The target was the RanBD1 domain of the human E3 SUMO-protein ligase RanBP2.

Target sequence: YFEPVVPLPDLVEVSSGEENEQVVFSHRAKLYRYDKDVGQWKERGIGDIKILQNYDNKQVRIVMRRDQVLKLCANHRITPDMTLQNMKGTERVWLWTACDFADGERKVEHLAVRFKLQDVADSFKKIFDEAKTAQEK

Starting minibinder sequence: NKKLKKIKKLADKYEKIKKSKKKREEFKEKYKDEFLELFDFLVNLLIEIAKKSGSGSKKEISLYAYKKFDADEEDKLEIMLYLLDEFKSQ

Predicted structure:
Amino acid sequence: YFEPVVPLPDLVEVSSGEENEQVVFSHRAKLYRYDKDVGQWKERGIGDIKILQNYDNKQVRIVMRRDQVLKLCANHRITPDMTLQNMKGTERVWLWTACDFADGERKVEHLAVRFKLQDVADSFKKIFDEAKTAQEK
Amino acid sequence: NKKLKKIKKLADKYEKIKKSKKKREEFKEKYKDEFLELFDFLVNLLIEIAKKSGSGSKKEISLYAYKKFDADEEDKLEIMLYLLDEFKSQ
Repeated sequence: YFEPVVPLPDLVEVSSGEENEQVVFSHRAKLYRYDKDVGQWKERGIGDIKILQNYDNKQVRIVMRRDQVLKLCANHRITPDMTLQNMKGTERVWLWTACDFADGERKVEHLAVRFKLQDVADSFKKIFDEAKTAQEK
Repeated sequence: NKKLKKIKKLADKYEKIKKSKKKREEFKEKYKDEFLELFDFLVNLLIEIAKKSGSGSKKEISLYAYKKFDADEEDKLEIMLYLLDEFKSQ
């Protein structure tokens, strides 16, 4: 059974460069970034954190935009050596290190994401690992 | 120090029961008020210990996460069990 394919207007109108990527995870979260100059984690943004997979080359990246202003607060590939680390005492927080481009230039950042629900955090971990493996071939 | 004495006592008590999930849940409920009172003190103490071993360590970065994330009370109780175990290993 085939239906006529109608272009998805939202995908065509997305100006973020995401039109050639599939959203494989999307959920509301808080993002934190470690400020090594002060020795503190600082809140970086609240919004939907997404894992995107490129249709052509299967490369995956994390993209997150802050609510309302839609400025990037996370934008980086999921590399083969990248791992999510669980914060002991809570399973709703994942920590990782990435070379992030959200600020318009490459910077190595220590990042943490917190979800409201454990099931969502588990799903993020599962899809992150699956997407990483699929990219590796 | 009064808070340090309380932490030592709690860590010794926790050591005796930490292998049982049921007893860990009971321990959190029994000492809930003390856990919440002592949370910031123990995090700061462990950060200072970690700094003496070398600044910028992965352990130090992780400990600062416990200060910053907006943990609700239930999360703080669970984190406190981990922190007591870390303290005992010092």

All structures and outcomes reported here were predicted by computation, and none was measured.

The first variant, Y64L+A65P, altered helix 3 of the starting binder, which had no reliable placement on the target and thus no assignable contacts. The predicted effect was detrimental. The variant also lacked a reliable placement, so contacts could not explain the result, although proline may have disrupted the helix.

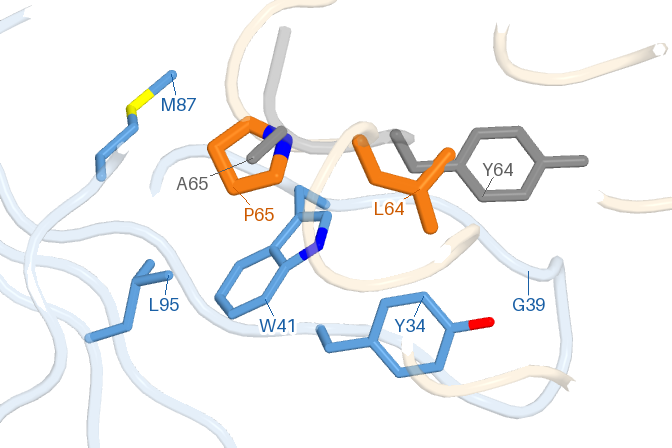
Y64L+A65P with target Y34, W41 and M87; close-ups show old side chains in gray, new ones in orange and target residues in blue. Dashes in these pictures mark polar contacts in a single prediction; the discussion ignores those that don't recur across predictions.

Y66L+D70E changed helix 3 and the following loop, again at residues without known partners. Computationally, this variant bound comparably to the starting design. Its position remained uncertain, and neither substitution was kept.

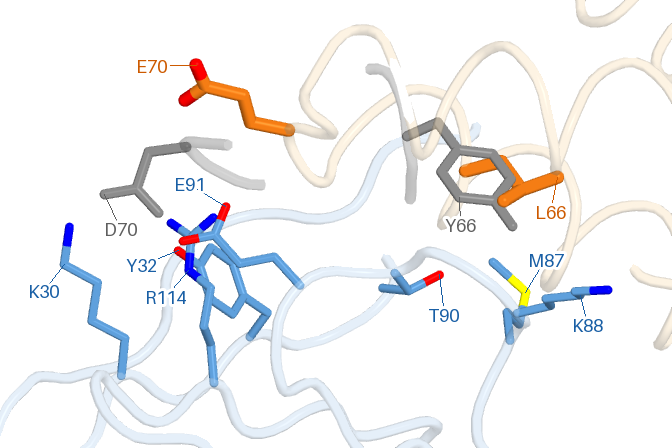
Y66L+D70E with target K30, Y32, M87, K88 and R114.

A71D+E78L added a charge to the loop and removed one from helix 4, where the original contacts were likewise undefined. Binding was expected to be on par with the starting design. No dependable binding mode emerged, and the start remained the working design.

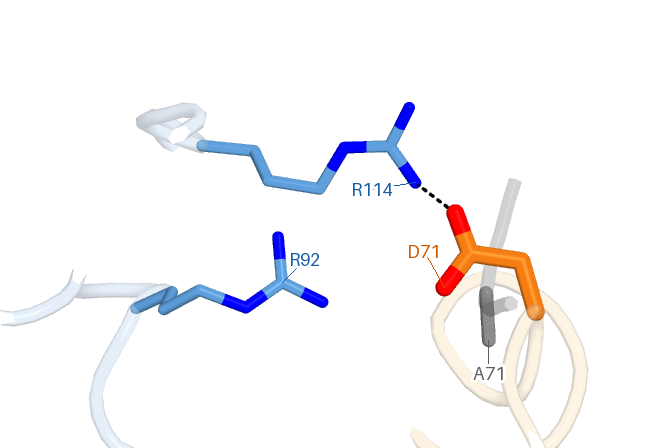
A71D with target R92 and R114.

Y64N+F69M replaced two aromatic residues with no assigned contacts, in helix 3 and the loop. The predicted advantage went to the variant by a wide margin, and it became the working design. The binder now had a defined position, with N64 against target Y34 and M69 among target Y32, W41, M87, V93 and A112. Flexible methionine may have fitted this hydrophobic patch better than a rigid ring, but the two substitutions were not tested separately.

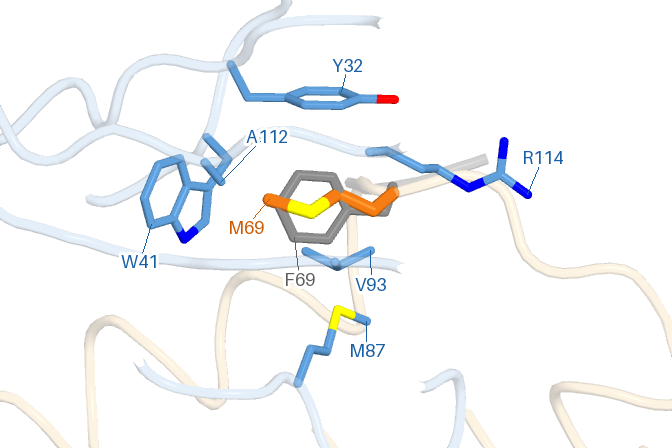
F69M with target Y32, W41, M87, V93 and A112.

In F41Y+M69Q, the binder's F41 in helix 2 had made no persistent target contact, whereas M69 had occupied the hydrophobic patch. The pair was scored as detrimental. Binder Y41 also lacked a lasting contact, and Q69 retained only target M87 from the patch while hydrogen bonding to target R114. Nearby, binder D70 gained contacts with target K30 and Y32, but lost a backbone hydrogen bond to R114 and approached the like-charged E43. Reduced nonpolar packing at position 69 was a likely cause.

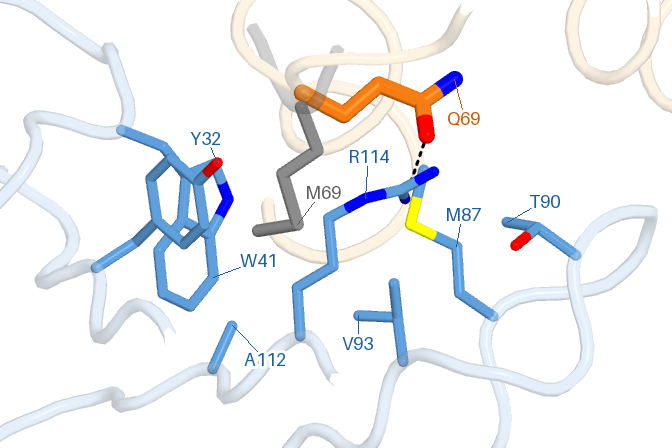
M69Q with target Y32, W41, M87, V93 and R114.

N64L+K67Y exchanged two helix 3 residues: N64 had rested on target Y34, and K67 had no regular partner. In the model, this variant bound far less favorably than the working design and could no longer be placed with confidence. Position 64 may have needed a polar side chain, though an effect of the new tyrosine could not be excluded.

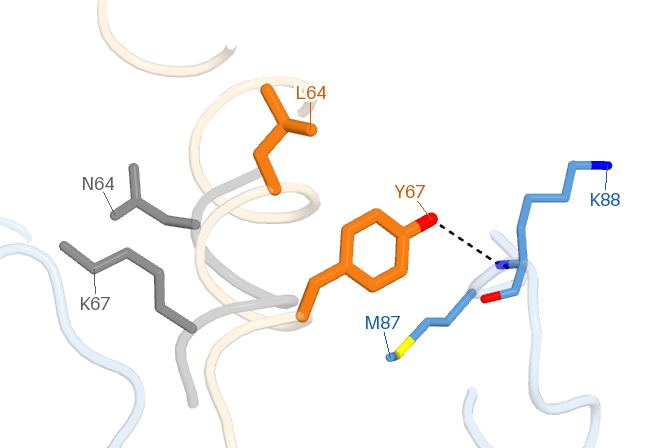
N64L+K67Y with target M87 and K88, the earlier binder superimposed on the variant's pose.

M69H+I79A replaced the methionine in the hydrophobic patch and a helix 4 isoleucine that had lain against target G89. Weaker binding than the working design was predicted. H69 made no sustained contact, and A79 only grazed target K88 and G89. Binder D70 gained contacts with target Y32 but lost its backbone hydrogen bond to target R114, whose positive charge now lay near binder K68. Lost packing at either substituted position could have accounted for the decline.

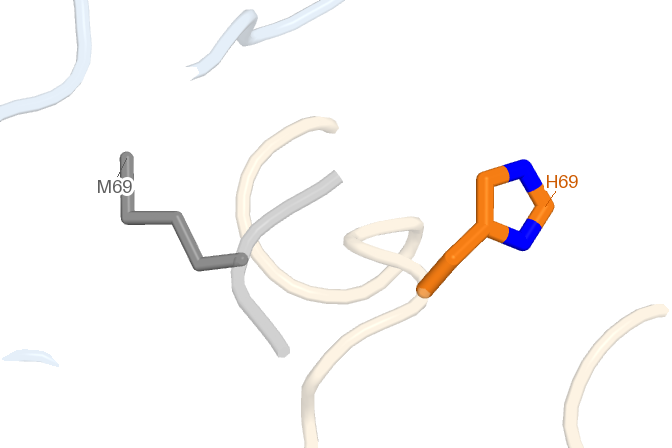
M69H, the earlier binder superimposed on the variant's pose, with no target residue near enough to draw.

A65N+M69E changed the helix 3 alanine that had touched target W41 and M87, together with the methionine that shared those partners. Predicted binding strongly favored the working design. The variant had no trustworthy placement, plausibly because an amide and a carboxylate were costly to bury against nonpolar side chains.

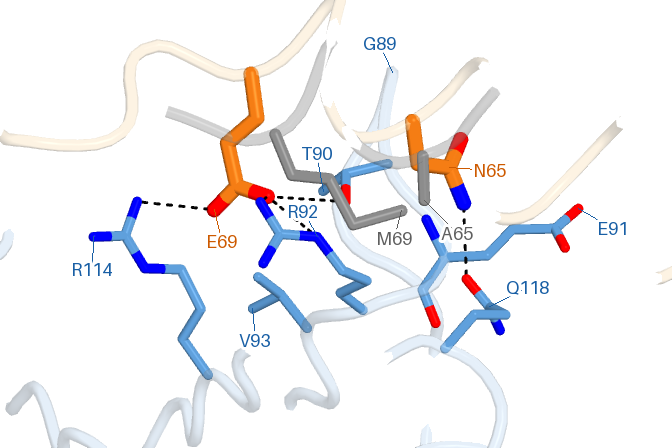
A65N+M69E with target T90, R92, V93 and R114, the earlier binder superimposed on the variant's pose.

E60W+N64E altered two helix 3 residues beside target Y34, which E60 had brushed and N64 had packed against. The computed effect was severely detrimental. With no reliable complex to inspect, the cause remained open; the bulk of tryptophan and a negative charge at position 64 were both candidates.

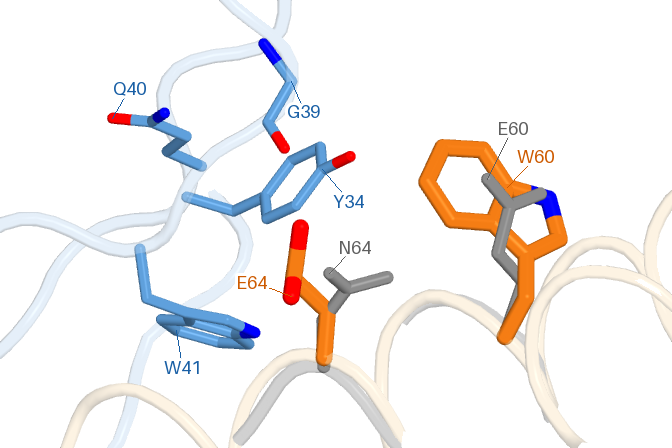
E60W+N64E with target Y34, G39, Q40 and W41.

K68Y+M69V replaced the helix 3 lysine that had lain on target Y32 and W41, and the adjacent methionine in the hydrophobic patch. Computationally, the variant bound much more favorably, and it became the working design. Y68 packed against target Q40 and W41, and V69 against target Y32, M87 and V93. Binder N64 gained contact with target W41 and a hydrogen bond to the G39 backbone, while binder D70 added a backbone hydrogen bond to target Y32. Binder A65 lost contact with target M87. The compact valine and the new ring may together have seated helix 3 better around target W41.

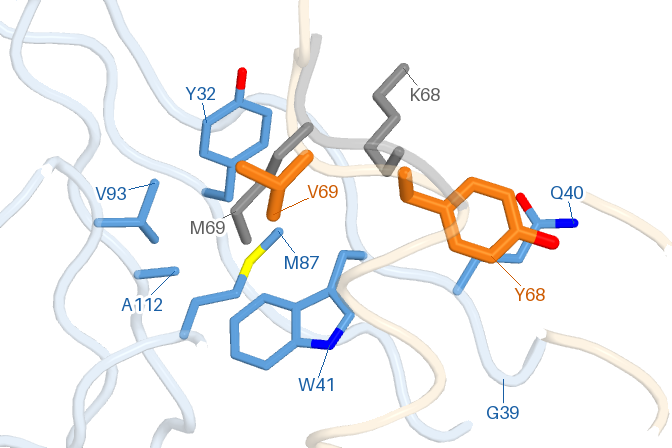
K68Y+M69V with target Y32, Q40, W41, M87 and V93.

Y66F+Y68K changed two helix 3 tyrosines. Y66 had contacted target M87 and hydrogen bonded to the K88 backbone, and Y68 had covered target Q40 and W41. The variant was expected to bind far more weakly than the working design. The binder adopted a different pose, with F66 on target T97 and V108 and K68 on target P80. Loss of the Y66 hydroxyl may have removed an anchor, although the return to lysine could also have contributed.

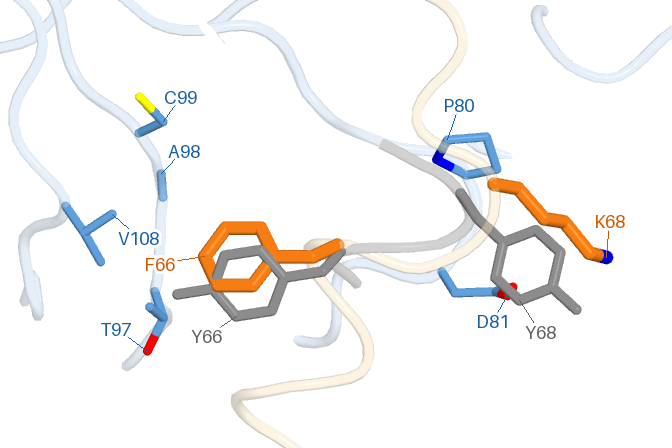
Y66F+Y68K with target P80, T97 and V108, the earlier binder superimposed on the variant's pose.

Y68K+V69D removed the ring from target Q40 and W41 and the valine from target Y32, M87 and V93. The working design held a large predicted advantage. K68 lay on target Y32 and W41, but D69 found no stable partner. Binder N64 lost its contacts with target G39 and W41, and the salt bridge from binder D70 moved from target K30 to R114. Because lysine at 68 had been compatible with a defined interface earlier, aspartate's mismatch with the hydrophobic patch probably contributed.

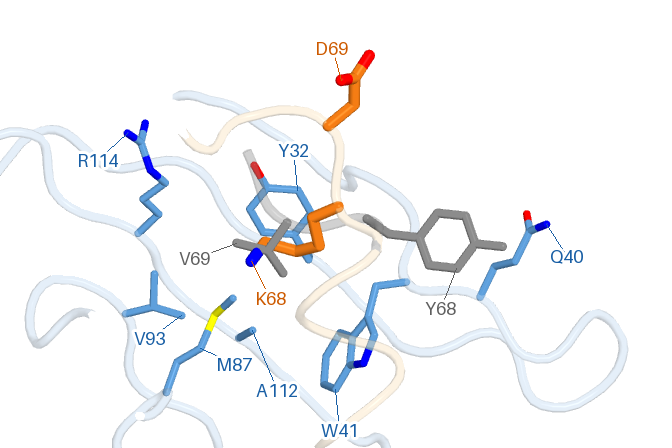
Y68K+V69D with target Y32, W41, M87, V93 and R114.

In N64R+Y68N, the outgoing asparagine had engaged target Y34, W41 and the G39 backbone, and the tyrosine had engaged target Q40 and W41. The pair was scored as slightly beneficial and was carried into the working design. R64 kept the Y34 contact and the G39 hydrogen bond, though not the W41 contact. N68 preserved the packing on Q40 and W41 and added a hydrogen bond to the target's W41 backbone. That bond may have supplied the small gain, but neither substitution was isolated.

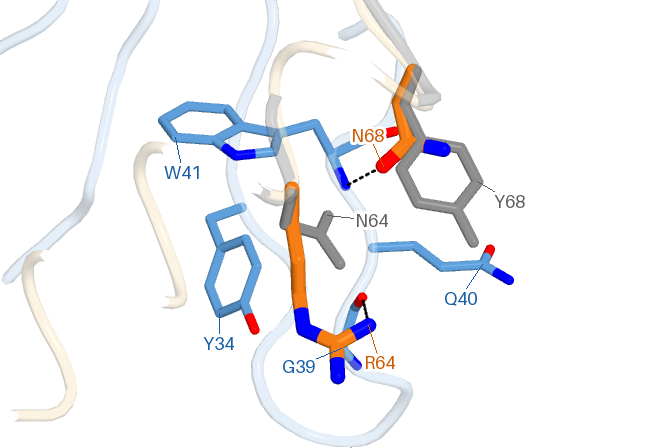
N64R+Y68N with target Y34, G39, Q40 and W41.

I61Y+Y66F also altered helix 3. I61 had nestled against target Y34, W41 and H110, with a backbone hydrogen bond to W41, while Y66 had lain on target M87 and K88 and bonded to the K88 backbone. Modelled binding was far poorer than for the working design. The binder shifted, placing Y61 on target T83 and Q85 and F66 on target T97, A98 and V108. Both variants containing Y66F thus changed pose, suggesting a positioning role for the hydroxyl, although tyrosine may also have been too large at position 61.

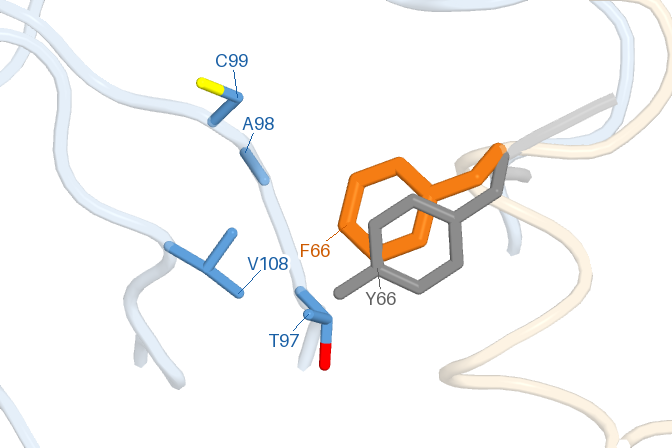
Y66F with target T97, A98 and V108, the earlier binder superimposed on the variant's pose.

The best design overall was the one produced by N64R+Y68N, which differed from the start by Y64R+K68N+F69V. It ranked far above the start and had a confidently predicted interface.

Final sequence: NKKLKKIKKLADKYEKIKKSKKKREEFKEKYKDEFLELFDFLVNLLIEIAKKSGSGSKKEISLRAYKNVDADEEDKLEIMLYLLDEFKSQ

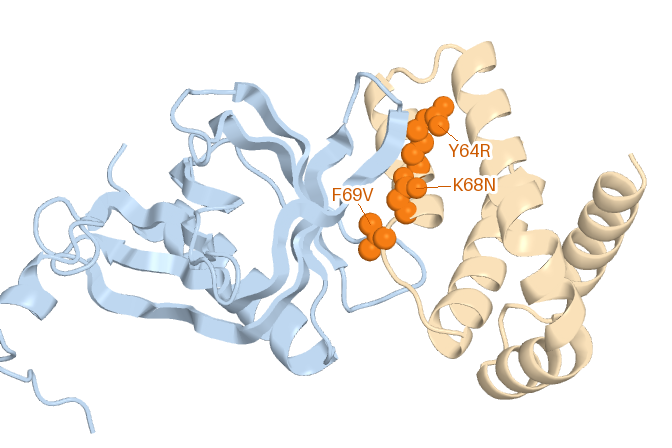
The whole final complex, with the target in pale blue, the binder in pale orange and side chains that differ from the start as orange spheres.

The predictions favored a binder that set helix 3 and the following loop against the target's Y32, Y34, W41, M87 and V93. Binder position 69 was best served by a nonpolar, nonaromatic side chain, with valine present in the highest-ranked designs. Position 64 suited asparagine or arginine, each able to lie on target Y34 and donate a hydrogen bond to the G39 backbone. Position 68 suited tyrosine or asparagine against target Q40 and W41. The favored designs also retained aliphatic I61 and small A65 beside target W41, and Y66 with its hydrogen bond to the target's K88 backbone.

Around this core, acidic binder residues formed salt bridges with basic target residues: D70 with K30, D72 with R92, and D75 with R92 and R114. Helix 4 residues E78, I79 and Y82 covered the target's K88–G89 loop, though none of these peripheral contacts was tested alone. The predictions argued most consistently against polar or charged residues at 69. They also disfavored variants with phenylalanine at 66, leucine or glutamate at 64, proline or asparagine at 65, or tyrosine at 61, each of which was assessed only alongside a second substitution.